# Mutations in an antibody Fv against YbgC

Target, the acyl-CoA thioester hydrolase YbgC of Shigella flexneri: MNTTLFRWPVRVYYEDTDAGGVVYHASYVAFYERARTEMLRHHHFSQQALMAERVAFVVRKMTVEYYAPARLDDMLEIQTEITSMRGTSLVFTQRIVNAENTLLNEAEVLVVCVDPLKMKPRALPKSIVAEFKQ

Starting Fv: VH: EVQLVESGAEVKKPGSSVKVSCKASGYTFSNSAIHWVRQAPGQGLEWMGGIIPAVDTTYYAQKFQGRVTITADESTSTAYMELSSLRSEDTAVYYCARTRSLFYSRLEVWGQGTTVTVSS VL: QSALTQPASVSGSLGQSVTISCTGTSSNIGDYRAVSWYQQHPGKAPNLMIYEDDRSSGVSNRFSGSKSGNTASLTISGLQAEDEADYYCSSRGSGRTYVFGGGTKLTVL

The site lay mainly on the target's strands, which offered acidic residues (Glu65, Glu81, Glu106, Glu108), basic ones (Lys61, Arg86, Arg95) and nonpolar ones (Val91, Ala107, Leu110), with Tyr67 and Asn101 in loops. Residues are numbered sequentially along each chain, and those of the binder are marked VH or VL. All structures and outcomes here were computational, predicted by a model rather than measured in an assay. The starting Fv could not be placed on the target with confidence.

Design 1. Lysine went in place of VH Arg106, aspartate in place of VH Glu108 and alanine in place of VL Gly93, all in the third CDRs. With no reliable starting pose, the old residues had no assignable contacts. The design was about level with the start by the score, and its placement was also uncertain. The starting Fv remained the incumbent.

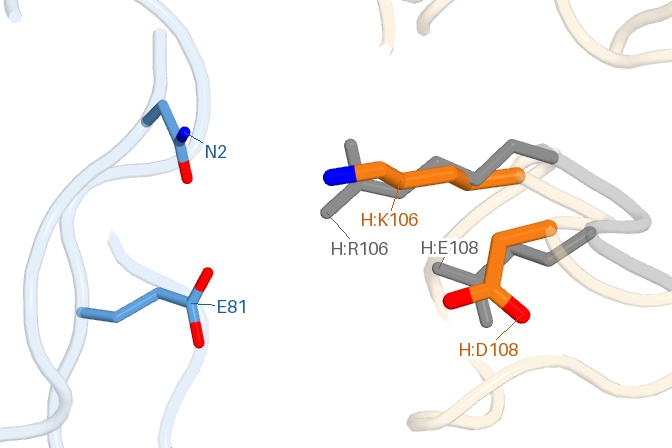
Lysine in place of VH Arg106 and aspartate in place of VH Glu108, with old side chains gray, new ones orange, and target Asn2 and Glu81 blue. These views use one predicted model apiece and draw its polar contacts as dashes; the text follows the consensus of the predictions, so the two can differ.

Design 2. The mutations were tryptophan in place of VH Leu102 in CDR-H3 and glycine in place of VL Asp31 in CDR-L1. The calculation disfavored the pair. No dependable pose emerged to show whether the added bulk or the lost carboxylate mattered.

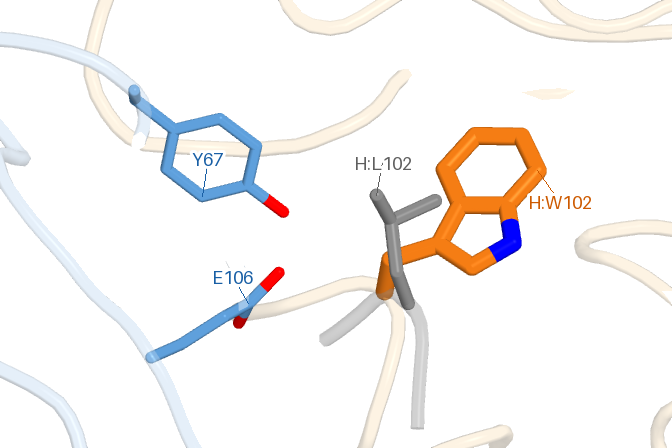
Tryptophan in place of VH Leu102, with target Tyr67 and Glu106.

Design 3. Tryptophan in place of VH Leu102 was combined with lysine in place of VH Arg106 and tyrosine in place of VL Arg33 in CDR-L1. This Fv was predicted to bind more weakly than the incumbent. Its placement stayed unresolved, though a second loss involving the tryptophan cast some suspicion on that large ring.

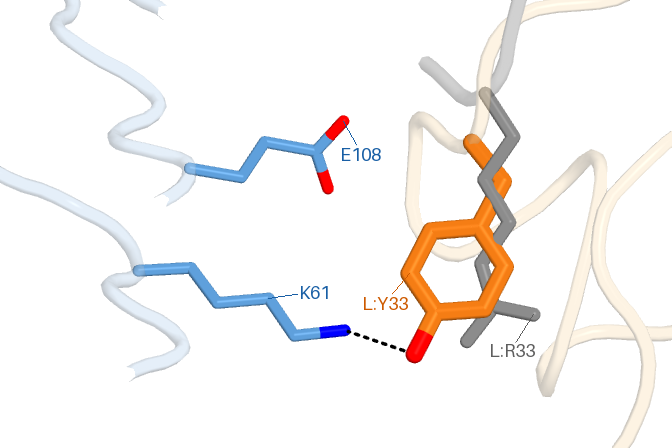
Tyrosine in place of VL Arg33, with target Lys61 and Glu108.

Design 4. Two aliphatic side chains became more polar, with asparagine in place of VH Ile52 in CDR-H2 and tyrosine in place of VH Leu102. The result was inferior by the score, and the complex was too uncertain to supply a reason.

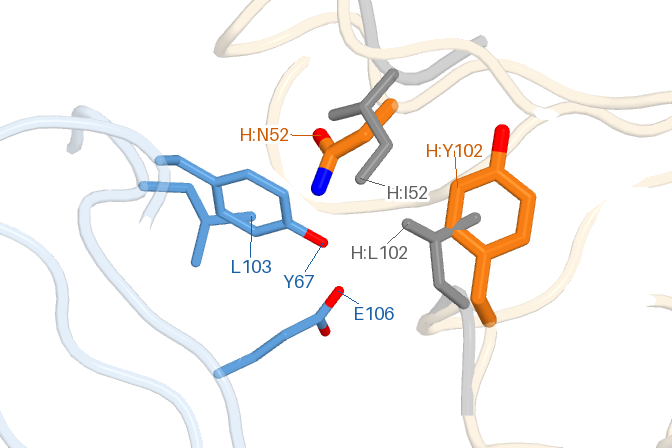
Asparagine in place of VH Ile52 and tyrosine in place of VH Leu102, with target Tyr67, Leu103 and Glu106.

Design 5. This design carried alanine in place of VH Thr57 in CDR-H2, lysine in place of VH Arg106 and glycine in place of VL Asp31. It was disfavored by the calculation. Again there were no trustworthy contacts to interpret.

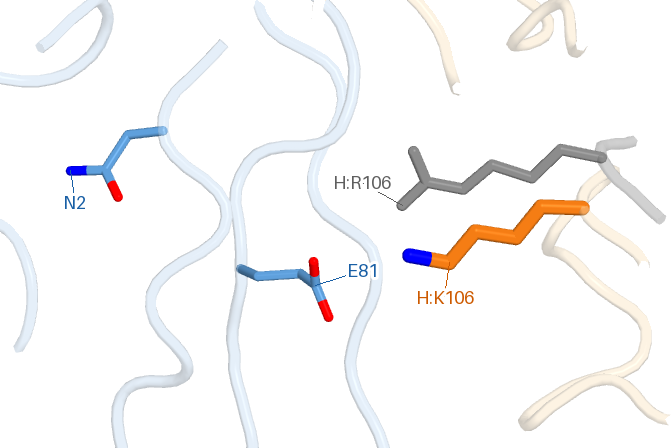
Lysine in place of VH Arg106, with target Asn2 and Glu81.

Design 6. Tyrosine went in place of VH Asn31 in CDR-H1, isoleucine in place of VH Leu102 and tryptophan in place of VL Tyr32 in CDR-L1. Weaker binding was predicted. The extra aromatic surface had not settled the Fv on the target.

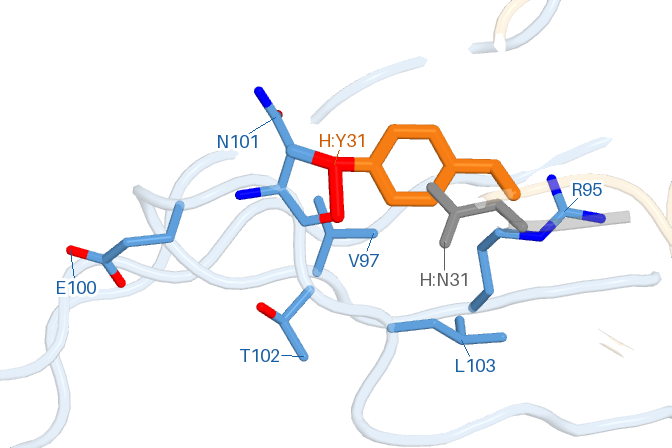
Tyrosine in place of VH Asn31, with target Arg95, Val97, Asn101 and Leu103 among the residues drawn.

Design 7. Glutamine in place of VH Tyr104 took a ring out of CDR-H3, while tryptophan in place of VL Asp31 added one to CDR-L1. By the score, the design was inferior. It too lacked a credible pose, and the starting Fv was kept.

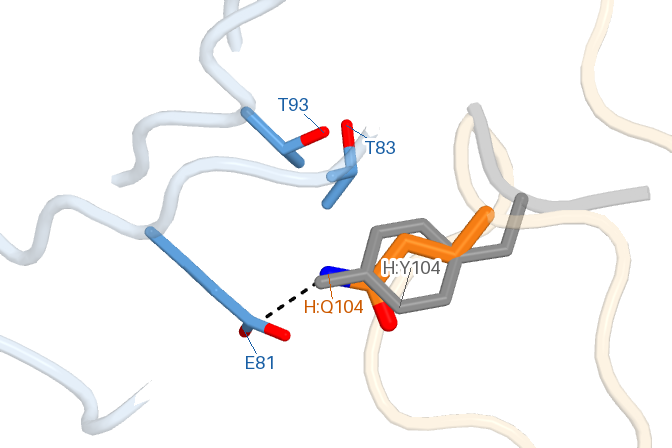
Glutamine in place of VH Tyr104, with target Glu81, Thr83 and Thr93.

Design 8. Three earlier mutations came together: lysine in place of VH Arg106, tyrosine in place of VL Arg33 and alanine in place of VL Gly93. The calculation favored this design, and it became the incumbent with all three carried forward. A pose could now be read, in which VL Tyr33 grazed target Lys61 and Glu108, while VH Lys106 and VL Ala93 made no consistent contact. Removing a positive charge near target Lys61 may have helped, as may a change in loop shape. Designs 1 and 3 had each shared two of these mutations without a gain, but each carried another change too, so no single mutation could be credited.

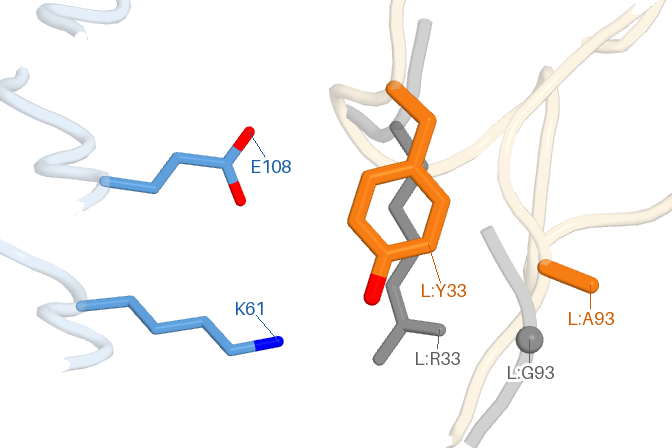
Tyrosine in place of VL Arg33 and alanine in place of VL Gly93, with target Lys61 and Glu108.

Design 9. Threonine went in place of VH Asn31 and tryptophan in place of VH Leu102. The asparagine had hydrogen-bonded to the backbone of target Asn101 and, through its own backbone, to target Arg95. The leucine had rested against target Glu65 and made a backbone hydrogen bond to target Glu106. The design was predicted to bind more weakly than the new incumbent, and the pose became uncertain. Threonine may have lacked the amide's reach, or tryptophan may have displaced the CDR-H3 backbone.

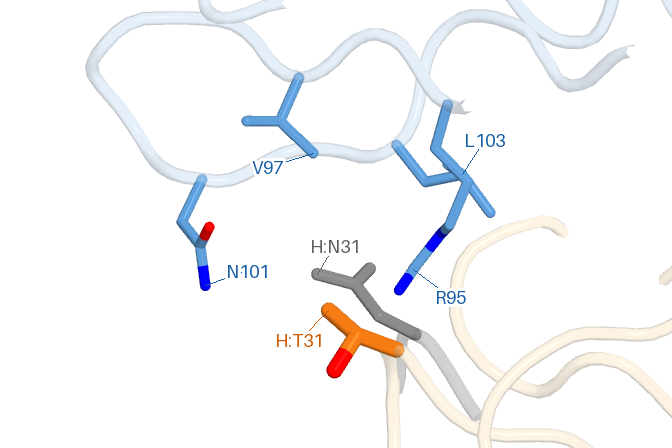
Threonine in place of VH Asn31, with target Arg95, Val97, Asn101 and Leu103.

Design 10. The mutations were aspartate in place of VL Tyr32, glycine in place of VL Ala34 and glutamine in place of VL Asp54. The tyrosine had covered target Val91 and Leu110, and the alanine had no regular partner. VL Asp54, in CDR-L2, had lain against target Met1 and hydrogen-bonded to the backbone of target Met1 and Asn2. The calculation strongly disfavored the design, and no reliable pose survived. A short, charged side chain would be a poor substitute for a ring on a nonpolar patch, although the other mutations could have shared the blame.

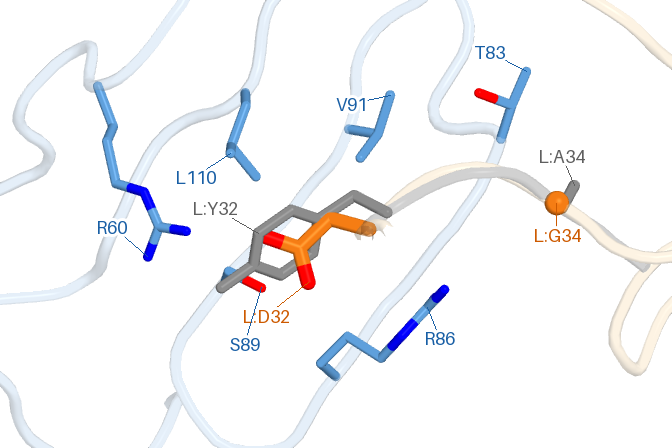
Aspartate in place of VL Tyr32 and glycine in place of VL Ala34, with target residues including Arg86, Val91 and Leu110.

Design 11. Aspartate went in place of VH Arg100 in CDR-H3, and glutamate in place of VL Tyr32. The arginine had formed a salt bridge with target Glu81 and a backbone hydrogen bond to target Arg95, while the tyrosine had sat on target Val91 and Leu110. Much weaker binding was predicted, with no clear placement. Charge reversal probably turned attraction to target Glu81 into repulsion, and an acid again faced the nonpolar patch. The two effects could not be separated.

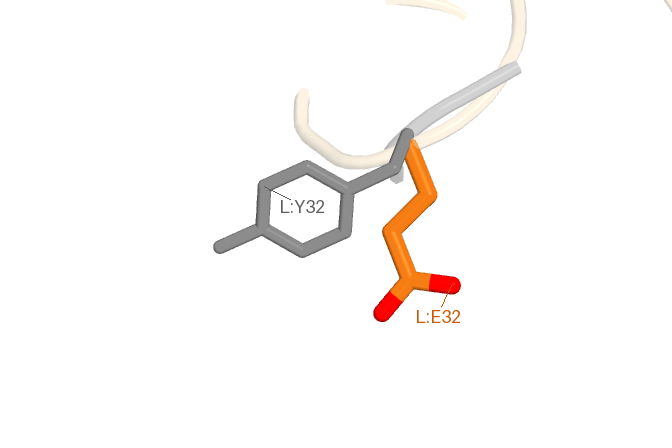
Glutamate in place of VL Tyr32, with the old binder laid onto the new pose and no target residue near enough to draw.

Design 12. Glycine went in place of VH Ala54 in CDR-H2, and phenylalanine in place of VH Leu107 in CDR-H3. Neither old residue had consistently touched the target. The design was superior by the score, and both mutations passed into the incumbent. The new residues made no lasting contact either, so the contacts did not explain the gain. An indirect effect on loop conformation was possible.

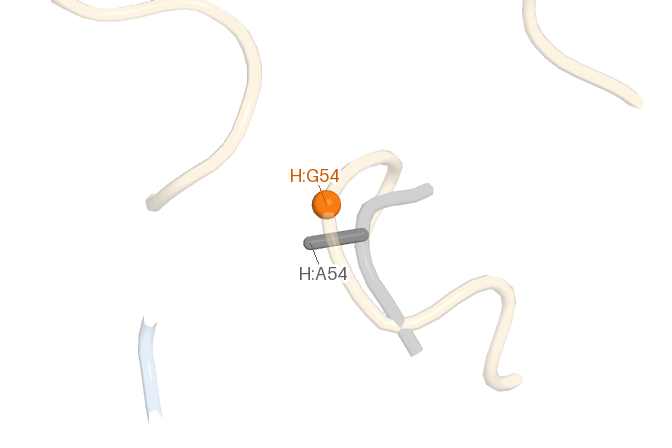
Glycine in place of VH Ala54, with no target residue near enough to draw.

Design 13. Valine in place of VH Tyr59 accompanied tyrosine in place of VH Phe103. VH Tyr59, in CDR-H2, had only brushed target Glu65 and Tyr67, whereas the CDR-H3 phenylalanine had lain across target Thr63, Glu65, Glu106, Ala107 and Glu108. The pair was disfavored by the calculation. The new tyrosine kept the same neighbors, and the valine had no stable contact. VH Leu102 lost its hold on target Glu65 and Glu106, and VL Asp54 its packing against target Met1, although VH gained contacts with target Arg95, Asn101 and Leu103. The added hydroxyl may have shifted CDR-H3, but the loss of the VH Tyr59 ring could also have counted.

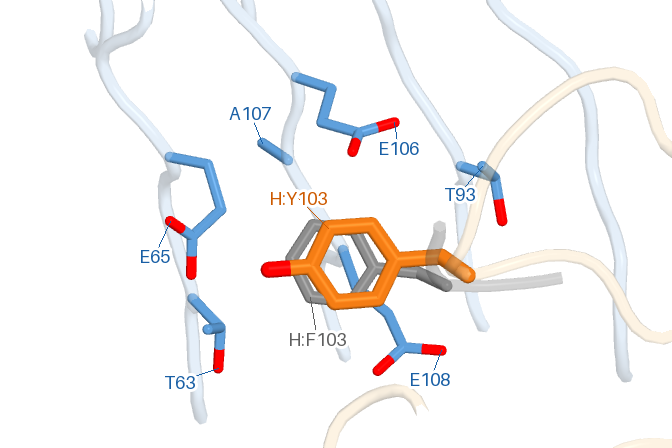
Tyrosine in place of VH Phe103, with target Thr63, Glu65, Thr93, Glu106, Ala107 and Glu108.

Design 14. This design had asparagine in place of VH Thr28 in CDR-H1, glutamine in place of VH Phe103 and asparagine in place of framework residue VL Tyr51. The phenylalanine had spanned the strand surface just described, while the threonine and tyrosine had skimmed target Asn101 and Thr83, respectively. The Fv was predicted to bind more weakly. Both asparagines kept those marginal contacts. The glutamine hydrogen-bonded to the backbone of target Glu108 but packed only against target Glu106 and Ala107, and VH Leu102 again lost its contacts. New VH contacts with target Glu65, Arg95 and Leu103 did not compensate. Together with design 13, this suggested that a wholly nonpolar ring suited VH position 103, though neither design isolated it.

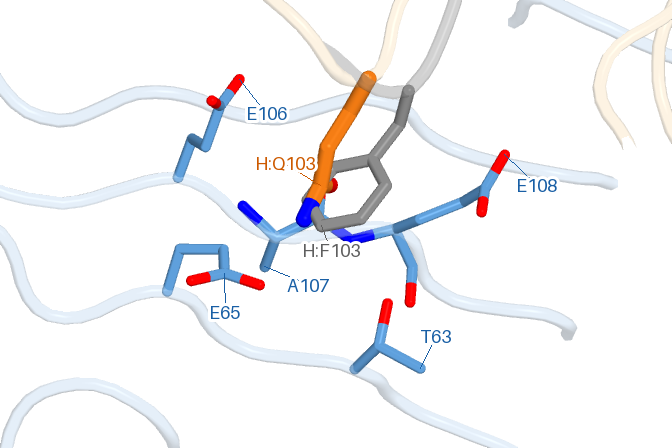
Glutamine in place of VH Phe103, with target Thr63, Glu65, Glu106, Ala107 and Glu108.

Design 15. Serine went in place of VH Asn31, glycine in place of VL Asp31 and tryptophan in place of VL Tyr98 in CDR-L3. The asparagine had hydrogen-bonded to target Asn101 and Arg95, the aspartate had lightly touched target Arg86, and the tyrosine had no regular contact. The outcome was inferior by the score. Serine kept the backbone bond to target Arg95 but lost those to target Asn101, and neither new VL residue engaged the target. VH Thr28 and Ser30 gained contacts along the target's Asn101 loop, while VH Leu102 and Tyr104 lost their packing on target Glu65 and Thr83. Serine was perhaps too short to do the amide's job.

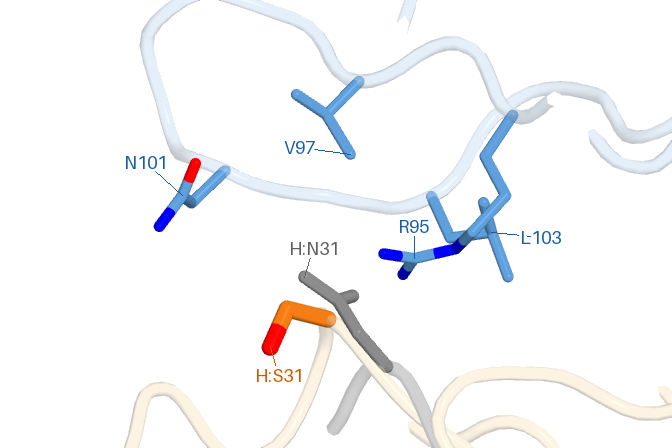
Serine in place of VH Asn31, with target Arg95, Val97, Asn101 and Leu103.

Design 16. Aspartate in place of VH Arg100 was paired with histidine in place of VL Arg92 in CDR-L3. These arginines had formed salt bridges with target Glu81 and Glu108, respectively. The design was far inferior by the score and could not be placed with confidence. Histidine is shorter than arginine and mostly neutral, so both ion pairs were probably lost. This was the second large loss involving VH Asp100, each time alongside another mutation.

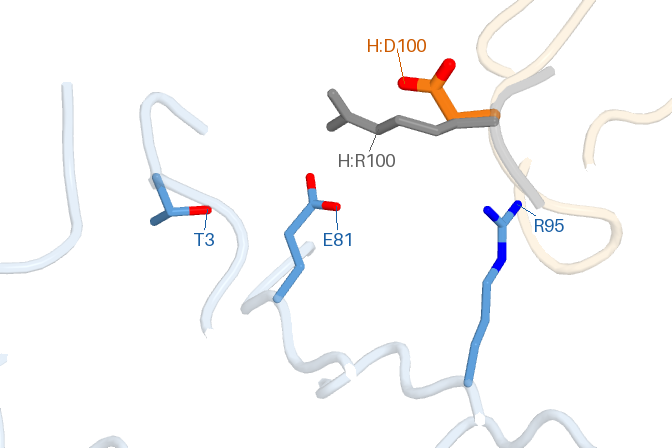
Aspartate in place of VH Arg100, with target Thr3, Glu81 and Arg95.

Design 17. Valine went in place of VH Ala33 in CDR-H1, with glycine in place of VH Asp56 and alanine in place of VH Thr57 in CDR-H2. Of the old residues, only the threonine had made a contact, a glancing one with target Tyr67. The design was predicted to bind much more tightly and became the incumbent. VH Ala57 now packed against target Tyr67, and VH Ser101 gained packing against target Arg95, while the valine and glycine had no consistent contact. A small methyl group beside a flexible glycine may have let CDR-H2 approach the ring. The alanine could not take sole credit, since it was never tried alone and had also appeared in the disfavored design 5.

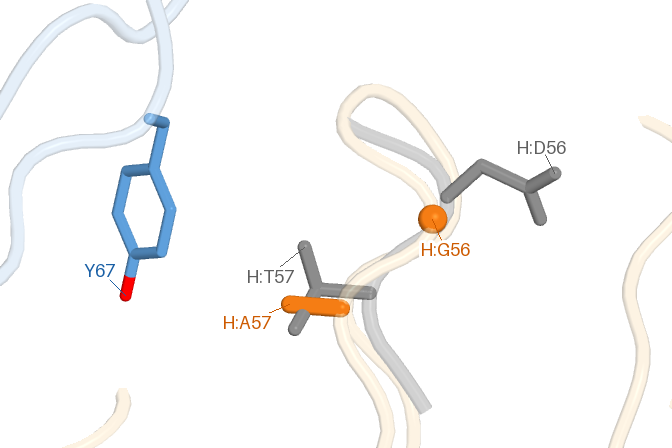
Alanine in place of VH Thr57 and glycine in place of VH Asp56, with target Tyr67.

Design 17 was the best overall and far superior to the start by the score, with a moderately confident predicted interface. It carried VH Val33, Gly54, Gly56, Ala57, Lys106 and Phe107, together with VL Tyr33 and Ala93.

Final Fv: VH: EVQLVESGAEVKKPGSSVKVSCKASGYTFSNSVIHWVRQAPGQGLEWMGGIIPGVGATYYAQKFQGRVTITADESTSTAYMELSSLRSEDTAVYYCARTRSLFYSKFEVWGQGTTVTVSS VL: QSALTQPASVSGSLGQSVTISCTGTSSNIGDYYAVSWYQQHPGKAPNLMIYEDDRSSGVSNRFSGSKSGNTASLTISGLQAEDEADYYCSSRASGRTYVFGGGTKLTVL

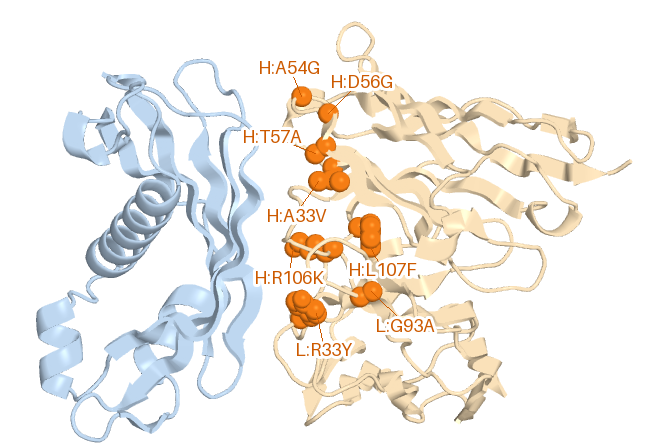
The whole final complex, with the target pale blue, the binder pale orange and side chains that differ from the start as orange spheres.

The predictions favored a binder that laid nonpolar and aromatic side chains across the target's strands. In CDR-H3, this meant leucine at VH 102 against target Glu65, phenylalanine at VH 103 over target Thr63, Glu65 and Glu106 to Glu108, and tyrosine at VH 104 on target Thr83. Tyrosine also suited VL 32, which in the final model lay against target Lys61, Glu108 and Leu110 and hydrogen-bonded to that glutamate. Target Tyr67 was met by the aliphatic VH Ile52, Val55 and Ala57.

Around this packing, the predictions favored complementary charges and hydrogen bonds. VH Arg100, VL Arg92 and VL Arg96 paired with target Glu81, Glu108 and Glu65, respectively, and VL Asp53 and Asp54 paired with target Lys133. Asparagine at VH 31 linked target Arg95 and Asn101.

The changes most worth avoiding, by the calculation, were acids at VL 32 and removal of the arginines at VH 100 and VL 92. Every design that replaced VH Asn31, Leu102 or Phe103 was also disfavored. Because mutations always came in groups, these preferences remained inferences. The favored designs left those contact residues intact and changed nearby loop positions, most of which did not steadily touch the target.